Mutating an antibody Fv against a bacterial VOC domain protein

The antibody covered a mixed surface on a bacterial VOC domain-containing protein, where aromatic and aliphatic side chains from strands, loops and a short helix lay among acidic residues.

Target sequence: MAKVIGLGGIFFKSDDPQRLAQWYKTYLQVPVENWGGAAFYLNNLMPMAATGYSVWTPMGRDTDYLHPSSKEFMFNLIVDDLNEALSQVAEGGAELLAETEDSEFGRFGWFIDPDGNKVELWQPSTQT

Starting Fv: VH: EVKLVESGGGLVQPGGSRKLSCAASGFIFRRYSMAWVRQAPGKGPEWVAFINFGGDEIYYADTVTGRFTISRENAKNTLYLEMSSLRSEDTAMYYCARILQLLFIPIGLGYWGQGTSVTVSS VL: DVVMTQTPLSLPVSLGDQASISCRSSQSVVDSQGESYLHWYLQKPGQSPKLLIYKASNRFSGVPDRFSGSGSGTDFTLKISRVEAEDLGVYFCSQTLQYPYTFGGGTKLEIK

Computed backbone of the complex, before any changes:
């Protein structure tokens, strides 16, 4: 019996994919390549994300966690410095949400990108 | 600072009902799964119920199934435990607990409140 | 239900001693990925339990490095390298691999 063994990618709609990709390249240093997207190689991530997890979870239809976005999804991007990343996207015109969260597993912040997507930024803890 | 404050305890007769509340602050409540745990005098803790962050996954200990109902109001940062058909063995300190979790992966009981006492006696 | 058995029930110590507390589960508390869902708490008199160690060996935020956890499968140990007065109280182990979540009966660490 076949099974799913991991997340392979995320694909989403954009009003202007080239402009959106360039925005992420400019303000979050997303490694956008000639084909218009980015790949994040797992071997490069392991030193910065000690957990080794990608999380997939459906949420109830009535969730407010994605508000104020009207999109049916939210993605989480791992960053090396939350405060600096939030400042950078604000320079790019993103709407910063007022909430931030400190937890045992790192720091979280949220913004609305130029397409109206809510994005969660996660700076993992530097636990030894 | 994570703060969990339980209320609604007290003396109740067998067969009675009681609703406990837990007021949460210092964290984004809607991100966290929550639990109720009780501790009878002189005994170790006993897990009572779990509710996930969205309120759509709920589990109960067998000792309370059918008699207790866990619920939450994310807009009010409040967790509830409705208790009915109370018995003497339900006498305990009742604690609200925030689940320790990575993103939404539950690990265990993290932060606990100060507790509210429920005494079931004639 | 997973039964958690702690030994000893009482552990008298002098300040500065090493202390070791054992927890045994009636069945494995290790998930399919090899993670142990075994946790340790300290309850001081008049207080609620405080998390010390999660997933067998990870110190919770603010917990001094004199606390360490080890073990796997069904046998787990909490060690305190140098007991201080603030460490006195009742220690509980707990598993959260399966519902119901269950706790050990406790180990009282006290001055002899």
């Amino acid at each position: 019996m076949a099974k799913v063994i991991g997340l392979g990618g995320i694909f989403f709609k954009s009003d202007d994919p080239q402009r959106l990709a360039q925005w992420y390249k400019t303000y979050l240093q997303v490694p956008v390549e000639n084909w218009g997207g980015a790949a994040f190689y797992l071997n490069n991530l392991m030193p910065m994300a000690a957990t080794g997890y990608s999380v997939w979870t459906p949420m109830g239809r009535d969730t407010d966690y994605l508000h104020p976005s009207s999109k049916e999804f939210m993605f989480n991007l791992i960053v090396d410095d939350l405060n600096e990343a939030l400042s950078q996207v604000a320079e790019g015109g993103a709407e910063l949400l007022a909430e931030t969260e400190d937890s045992e597993f790192g720091r979280f912040g949220w913004f609305i990108d130029p397409d109206g997507n809510k994005v969660e930024l996660w700076q993992p803890s530097t636990q030894t | 600072e994570v703060k969990l404050v339980e209320s609604g305890g007290g003396l109740v007769q067998p067969g009675g009902s009681r609703k406990l509340s837990c007021a949460a602050s210092g964290f984004i409540f809607r991100r966290y799964s929550m639990a109720w745990v009780r501790q009878a005098p002189g005994k170790g803790p006993e897990w009572v119920a779990f509710i996930n962050f969205g309120g759509d996954e709920i589990y109960y200990a067998d000792t309370v199934t059918g008699r207790f109902t866990i619920s939450r109001e994310n807009a009010k940062n409040t967790l509830y435990l409705e208790m009915s058909s109370l018995r003497s063995e339900d006498t305990a300190m009742y604690y609200c607990a925030r689940i320790l979790q990575l993103l939404f992966i539950p690990i265990g009981l993290g932060y606990w409140g100060q507790g509210t006492s429920v005494t079931v006696s004639s | 239900d997973v039964v958690m058995t702690q030994t000893p029930l009482s552990l008298p110590v002098s300040l500065g001693d090493q202390a070791s507390i054992s927890c045994r589960s009636s069945q494995s508390v290790v998930d399919s990925q090899g993670e142990s869902y075994l946790h340790w708490y300290l309850q001081k008199p008049g207080q609620s339990p405080k998390l010390l160690i999660y997933k067998a060996s990870n110190r919770f935020s603010g917990v001094p490095d004199r606390f360490s956890g080890s073990g796997s499968g069904t046998d787990f140990t909490l060690k305190i390298s140098r007991v201080e007065a603030e460490d006195l109280g009742v220690y509980f182990c707990s598993q959260t691999l399966q519902y119901p979540y269950t706790f050990g009966g406790g180990t009282k660490l006290e001055i002899k």

All structures and binding changes described here were computed, and none was measured in the laboratory. Numbering runs sequentially along each chain. Antibody residues are marked heavy or light, and unmarked residues belong to the target.

The first mutant was heavy R31G+L103Q. Heavy Arg31 had contacted Tyr65 and Trp110 and formed a salt bridge with Glu120, while heavy Leu103 lay against Val55 and Phe108. The variant was dropped, with far worse predicted binding. It could not be placed reliably on the target, perhaps because both positions had lost nonpolar bulk.

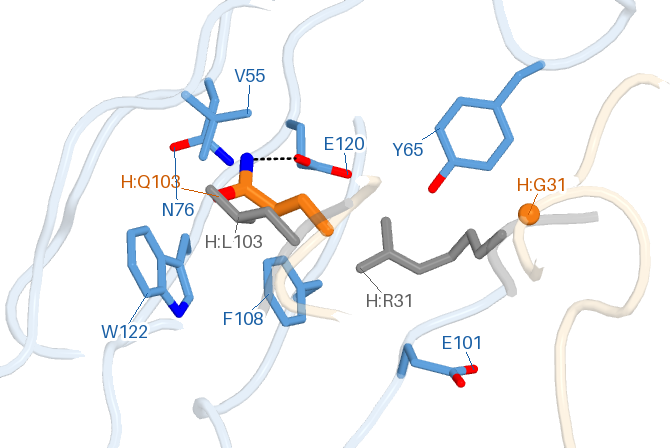
Heavy R31G+L103Q near Val55, Tyr65, Phe108 and Glu120, with old side chains gray, new ones orange and target residues blue. Only one of the repeated predictions is pictured each time, with dashes for its possible hydrogen bonds; some don't hold up in repeat predictions, and the text doesn't count them.

Heavy L102W+F104W enlarged a leucine touching Tyr53, Phe105 and Trp122 and a phenylalanine touching Met59 and Tyr65. The model left this Fv less able to bind. The tryptophans reached Thr51 and Glu120 but lost Trp122 and Met59, and contacts elsewhere shifted, suggesting that the rings were too bulky.

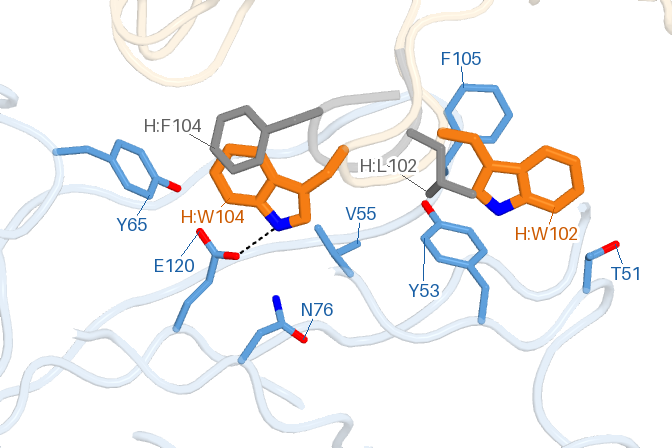
Heavy L102W+F104W with Thr51, Tyr53, Tyr65, Phe105 and Glu120.

In heavy I28L+G54D, the isoleucine had rested against Glu99, Glu101 and Trp110, and the glycine had no steady partner. The predicted interface became stronger, and this mutant became the current lead. Heavy Leu28 kept the same partners, including a backbone hydrogen bond to Glu101, while heavy Asp54 hydrogen-bonded to Thr63. That bond may have outweighed repulsion from nearby Asp64, although neither mutation was tested alone here.

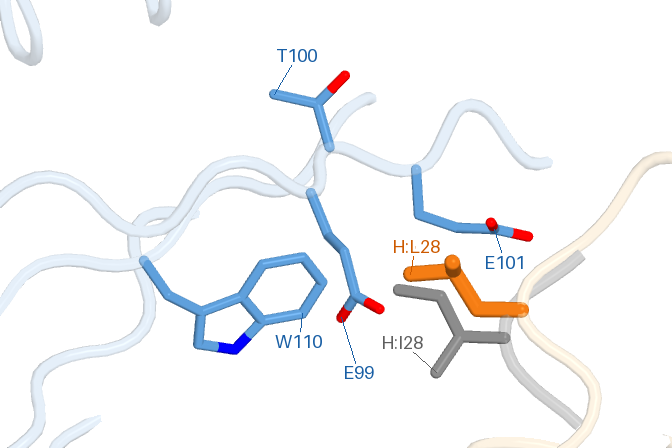
Heavy I28L beside Glu99, Glu101 and Trp110.

Heavy L28K+L100I altered the leucine beside Trp110 and another touching Phe105. Relative to the current lead, predicted binding deteriorated sharply. The lysine lost Trp110 and the backbone bond to Glu101, and the isoleucine touched Glu104 instead of Phe105. A positive charge among glutamates apparently could not offset the lost aromatic contacts.

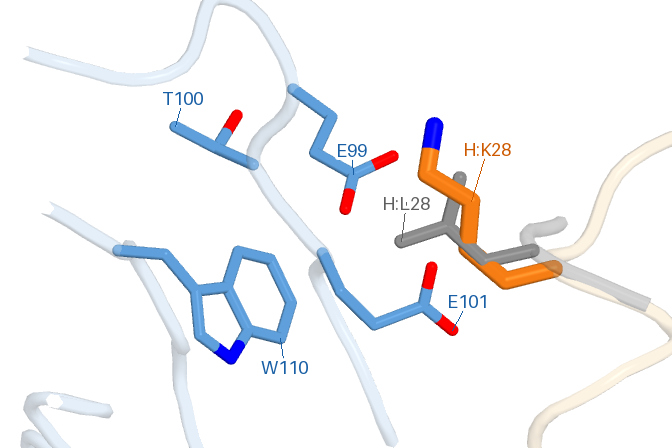
Heavy L28K with Glu99, Glu101 and Trp110.

Heavy F53D+D54E replaced a ring against Met59 and lengthened the acid bonded to Thr63. This variant was discarded, as it was predicted to bind far worse. Heavy Glu54 retained Thr63, and heavy Asp53 hydrogen-bonded to Tyr65 but left Met59. Trading a nonpolar contact for another charge near an acidic surface was probably costly.

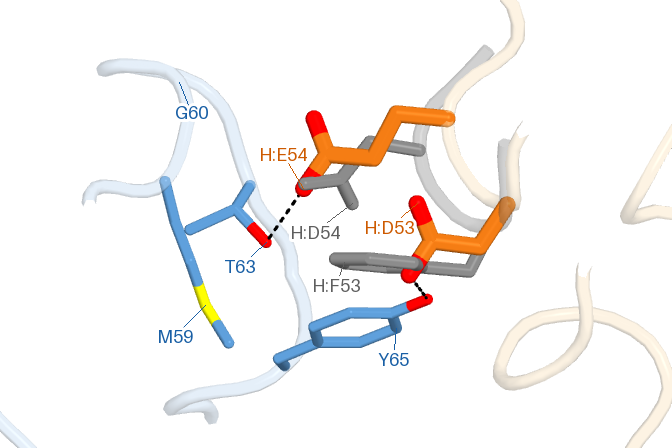
Heavy F53D+D54E near Met59, Thr63 and Tyr65.

Heavy F53Q+D56Q changed the same ring and an aspartate that grazed Gly60. The Fv was expected to be less able to bind. Heavy Gln56 still only brushed Gly60, heavy Gln53 found no stable partner, and heavy Asp54 lost its bond to Thr63. Position 53 again seemed to suit a nonpolar residue.

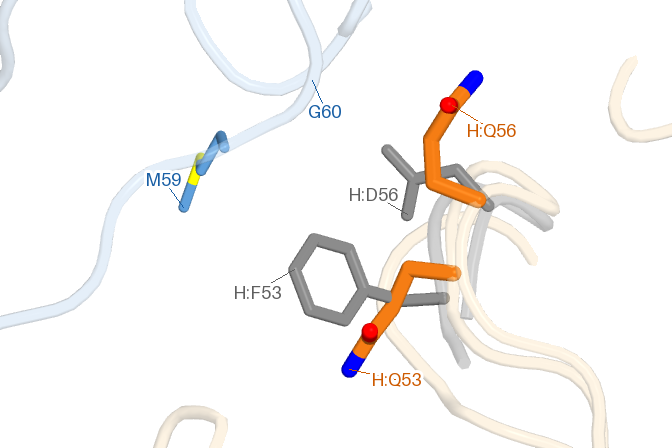
Heavy F53Q+D56Q with Met59 and Gly60.

Heavy L28Y+L103Y+Y111R altered the leucine at Trp110, the leucine against Val55, Phe108 and Trp122, and a tyrosine hydrogen-bonded to Glu104. The modelled interface became much weaker. Heavy Tyr28 preserved its contacts, but heavy Arg111 made no lasting ones. Heavy Tyr103 exchanged Phe108 and Trp122 for hydrogen bonds to Asn76 and Glu120, plausibly a poor trade because buried polar groups must shed water.

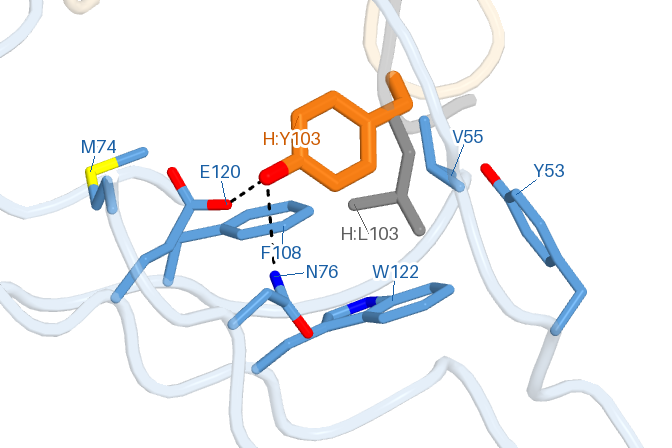
Heavy L103Y among Val55, Asn76, Phe108, Glu120 and Trp122.

Heavy F104I+light F60V removed rings from beside Met59 and Tyr65 and beside Glu104, respectively. Predicted binding persisted essentially unchanged, and the current lead stood. The isoleucine touched Thr57 and Tyr65, while the valine hardly reached Glu104. That glutamate lost heavy Arg98 and heavy Tyr111 but bonded to light Ser61, which may have compensated.

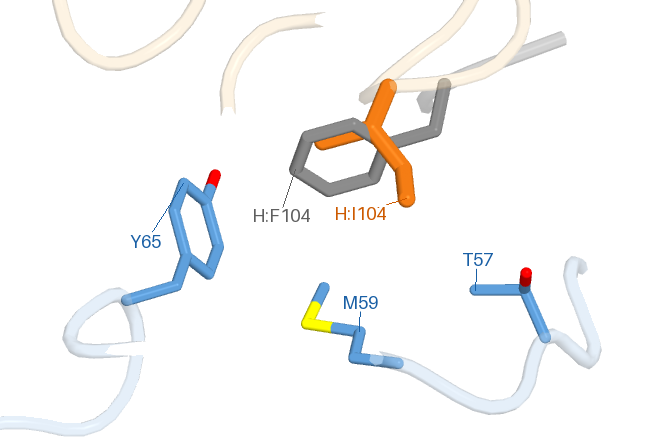
Heavy F104I with Thr57, Met59 and Tyr65.

In heavy R30F+light Y54W, the arginine had engaged Thr63, Tyr65 and, through a salt bridge, Asp64, and the tyrosine had touched Phe105. The variant was dropped for worse predicted binding. The tryptophan kept Phe105, but the phenylalanine retained only Tyr65, suggesting that this acidic edge preferred a basic side chain.

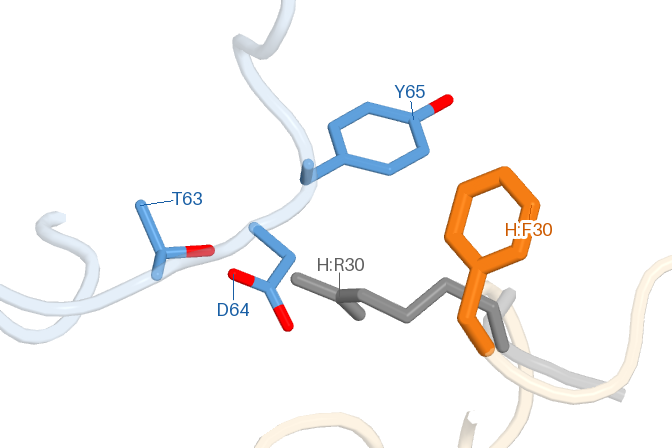
Heavy R30F beside Thr63, Asp64 and Tyr65.

Heavy L103I moved the branch point of the side chain against Val55, Phe108 and Trp122. The Fv was predicted to be about as able to bind, so the current lead was retained. Isoleucine kept the same partners, implying that either isomer fitted this hydrophobic site.

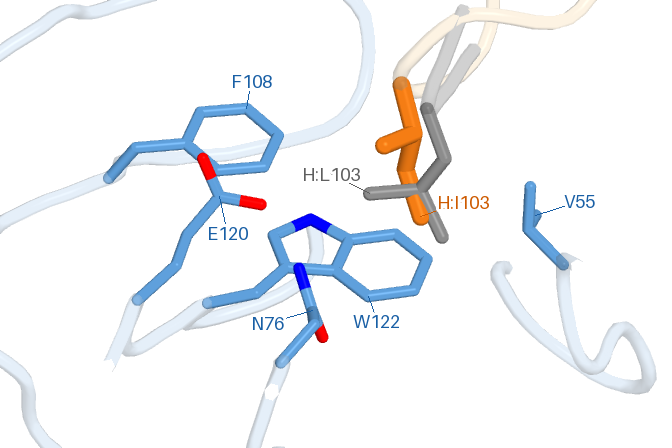
Heavy L103I with Val55, Phe108 and Trp122.

Heavy F104L+light K55S changed the ring against Met59 and Tyr65 and a lysine hydrogen-bonded to Tyr53. The computed interface became neither stronger nor weaker, and the mutations were not kept. The leucine held only Tyr65 and the serine had no regular partner, so neither the ring nor the lysine's bond appeared essential.

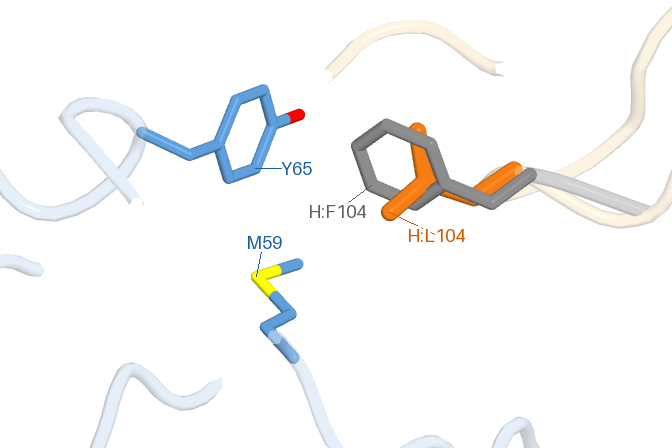
Heavy F104L near Met59 and Tyr65.

Heavy R30K+F53L+F104L combined changes to the arginine paired with Asp64 and the phenylalanines touching Met59. Predicted binding improved, making this the current lead. Heavy Lys30 formed a salt bridge with Glu99, both leucines touched Tyr65, and heavy Leu104 kept Met59. Heavy Asp54 also gained a hydrogen bond to the Asp64 backbone. Smaller nonpolar residues may have let the loops settle, but no single mutation could be credited.

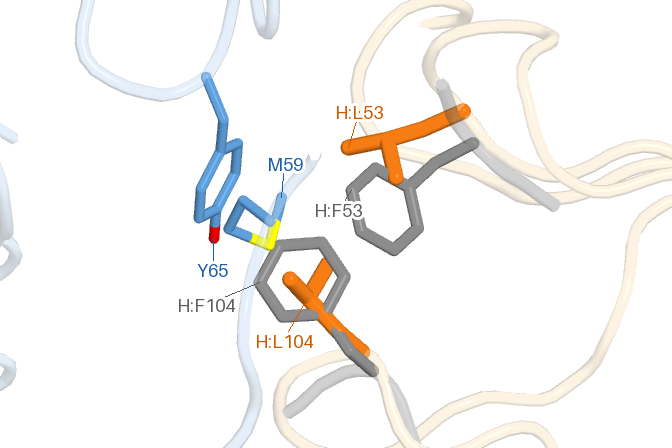
Heavy F53L+F104L with Met59 and Tyr65.

In heavy Y32V+L102I+light F60H, the tyrosine had hydrogen-bonded to Glu101, the leucine had touched Thr51, Tyr53, Phe105 and Trp122, and the phenylalanine had met Glu104. The variant was set aside, with far worse binding predicted. Although the histidine bonded to Glu104, the valine lost Glu101 and the isoleucine lost Thr51 and Trp122. The backbone bond from heavy Leu28 and the salt bridge from heavy Arg98 also disappeared, so the damage was probably shared.

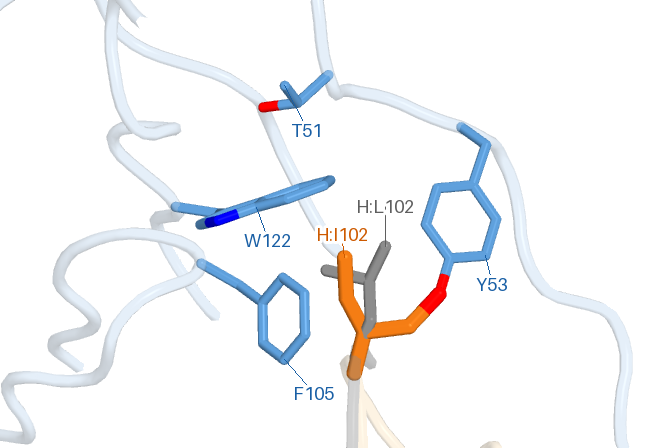
Heavy L102I among Thr51, Tyr53, Phe105 and Trp122.

Heavy D54S replaced the aspartate bonded to Thr63 and the Asp64 backbone. This left the Fv less able to bind in the model. Serine kept Thr63 but lost the backbone bond, suggesting that the carboxylate's reach mattered more than its proximity to another acid.

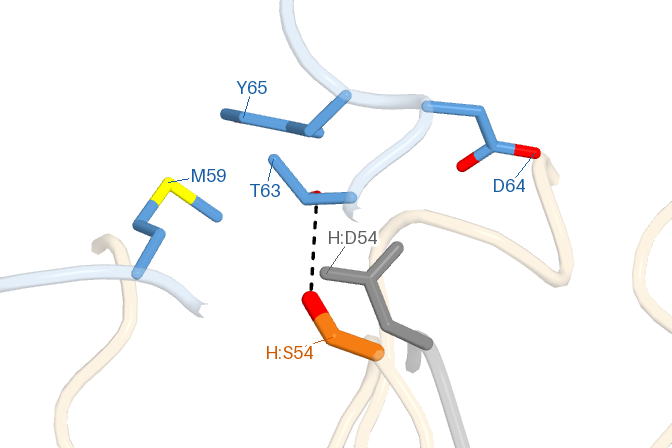
Heavy D54S beside Thr63 and Asp64.

Heavy R31I removed an arginine that now contacted Tyr65 and paired with Glu99, but also lay near Lys118. The predicted interface became stronger, and the mutant became the current lead. Isoleucine nestled against Tyr65, Glu101 and Trp110. Nonpolar packing and relief of charge repulsion were apparently worth more than the salt bridge.

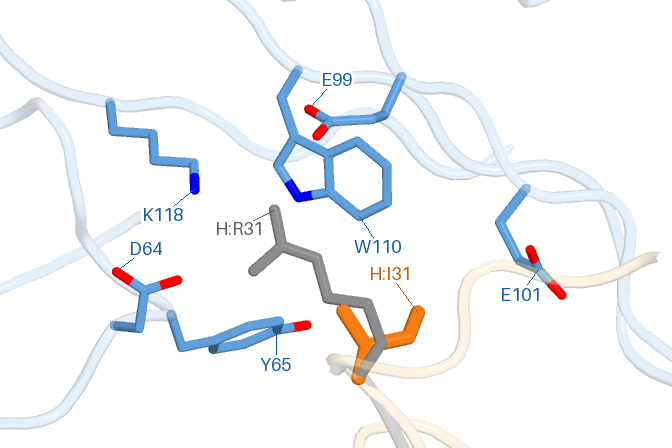
Heavy R31I with Tyr65, Glu99, Glu101, Trp110 and Lys118.

Heavy I31T+L104F+I107V altered that isoleucine, the leucine against Met59 and Tyr65, and an isoleucine touching Phe105. Predicted binding deteriorated greatly. The phenylalanine added Thr57, but the threonine kept only Tyr65 and the valine slipped away from Phe105. The smaller side chains probably left aromatic surfaces uncovered.

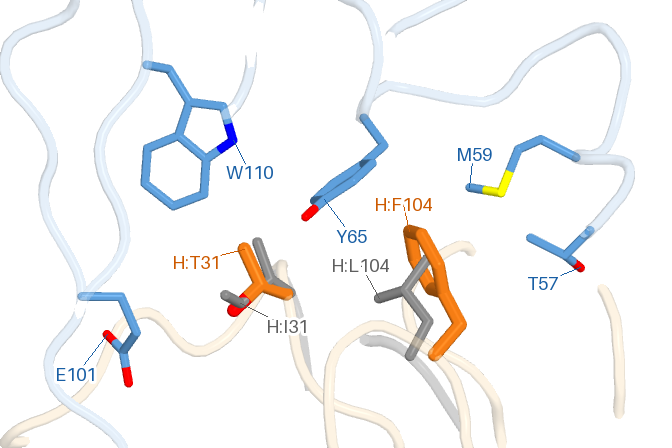
Heavy I31T+L104F with Thr57, Met59, Tyr65, Glu101 and Trp110.

The best design was therefore heavy I28L+R30K+R31I+F53L+G54D+F104L, with the light chain unchanged. It had a confidently modelled interface and was predicted to bind far better than the starting Fv.

Final Fv: VH: EVKLVESGGGLVQPGGSRKLSCAASGFLFKIYSMAWVRQAPGKGPEWVAFINLDGDEIYYADTVTGRFTISRENAKNTLYLEMSSLRSEDTAMYYCARILQLLLIPIGLGYWGQGTSVTVSS VL: DVVMTQTPLSLPVSLGDQASISCRSSQSVVDSQGESYLHWYLQKPGQSPKLLIYKASNRFSGVPDRFSGSGSGTDFTLKISRVEAEDLGVYFCSQTLQYPYTFGGGTKLEIK

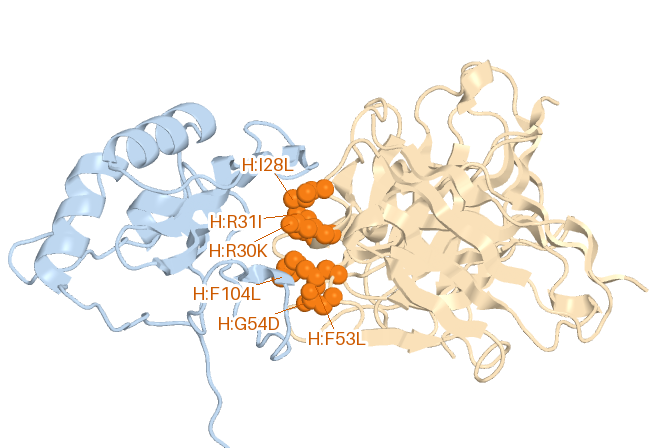
The final complex, with the target pale blue, the Fv pale orange and the mutated side chains as orange spheres.

The predictions favored medium-sized aliphatic side chains on the target's hydrophobic surfaces: heavy Leu28 and Ile31 at Trp110, heavy Leu53 and Leu104 at Met59 and Tyr65, and heavy Leu100, Leu102, Leu103, Ile105 and Ile107 across Tyr53, Val55, Phe105, Phe108 and Trp122. Light Tyr54 and Phe60 flanked this patch. Polar partners completed the interface, with heavy Lys30 at Glu99, heavy Tyr32 at Glu101, heavy Arg98 at Glu104, and heavy Asp54 at Thr63 and the Asp64 backbone.

Single mutations supported isoleucine over arginine at heavy 31, aspartate over serine at heavy 54, and either leucine or isoleucine at heavy 103. Less directly, the combined mutants argued against large rings at heavy 102 and 103, polar residues at heavy 28, 53 and 103, and smaller side chains at heavy 31, 32 and 107. Despite the target's many acids, the predictions generally disfavored giving up a hydrophobic contact to gain a charge or a hydrogen bond.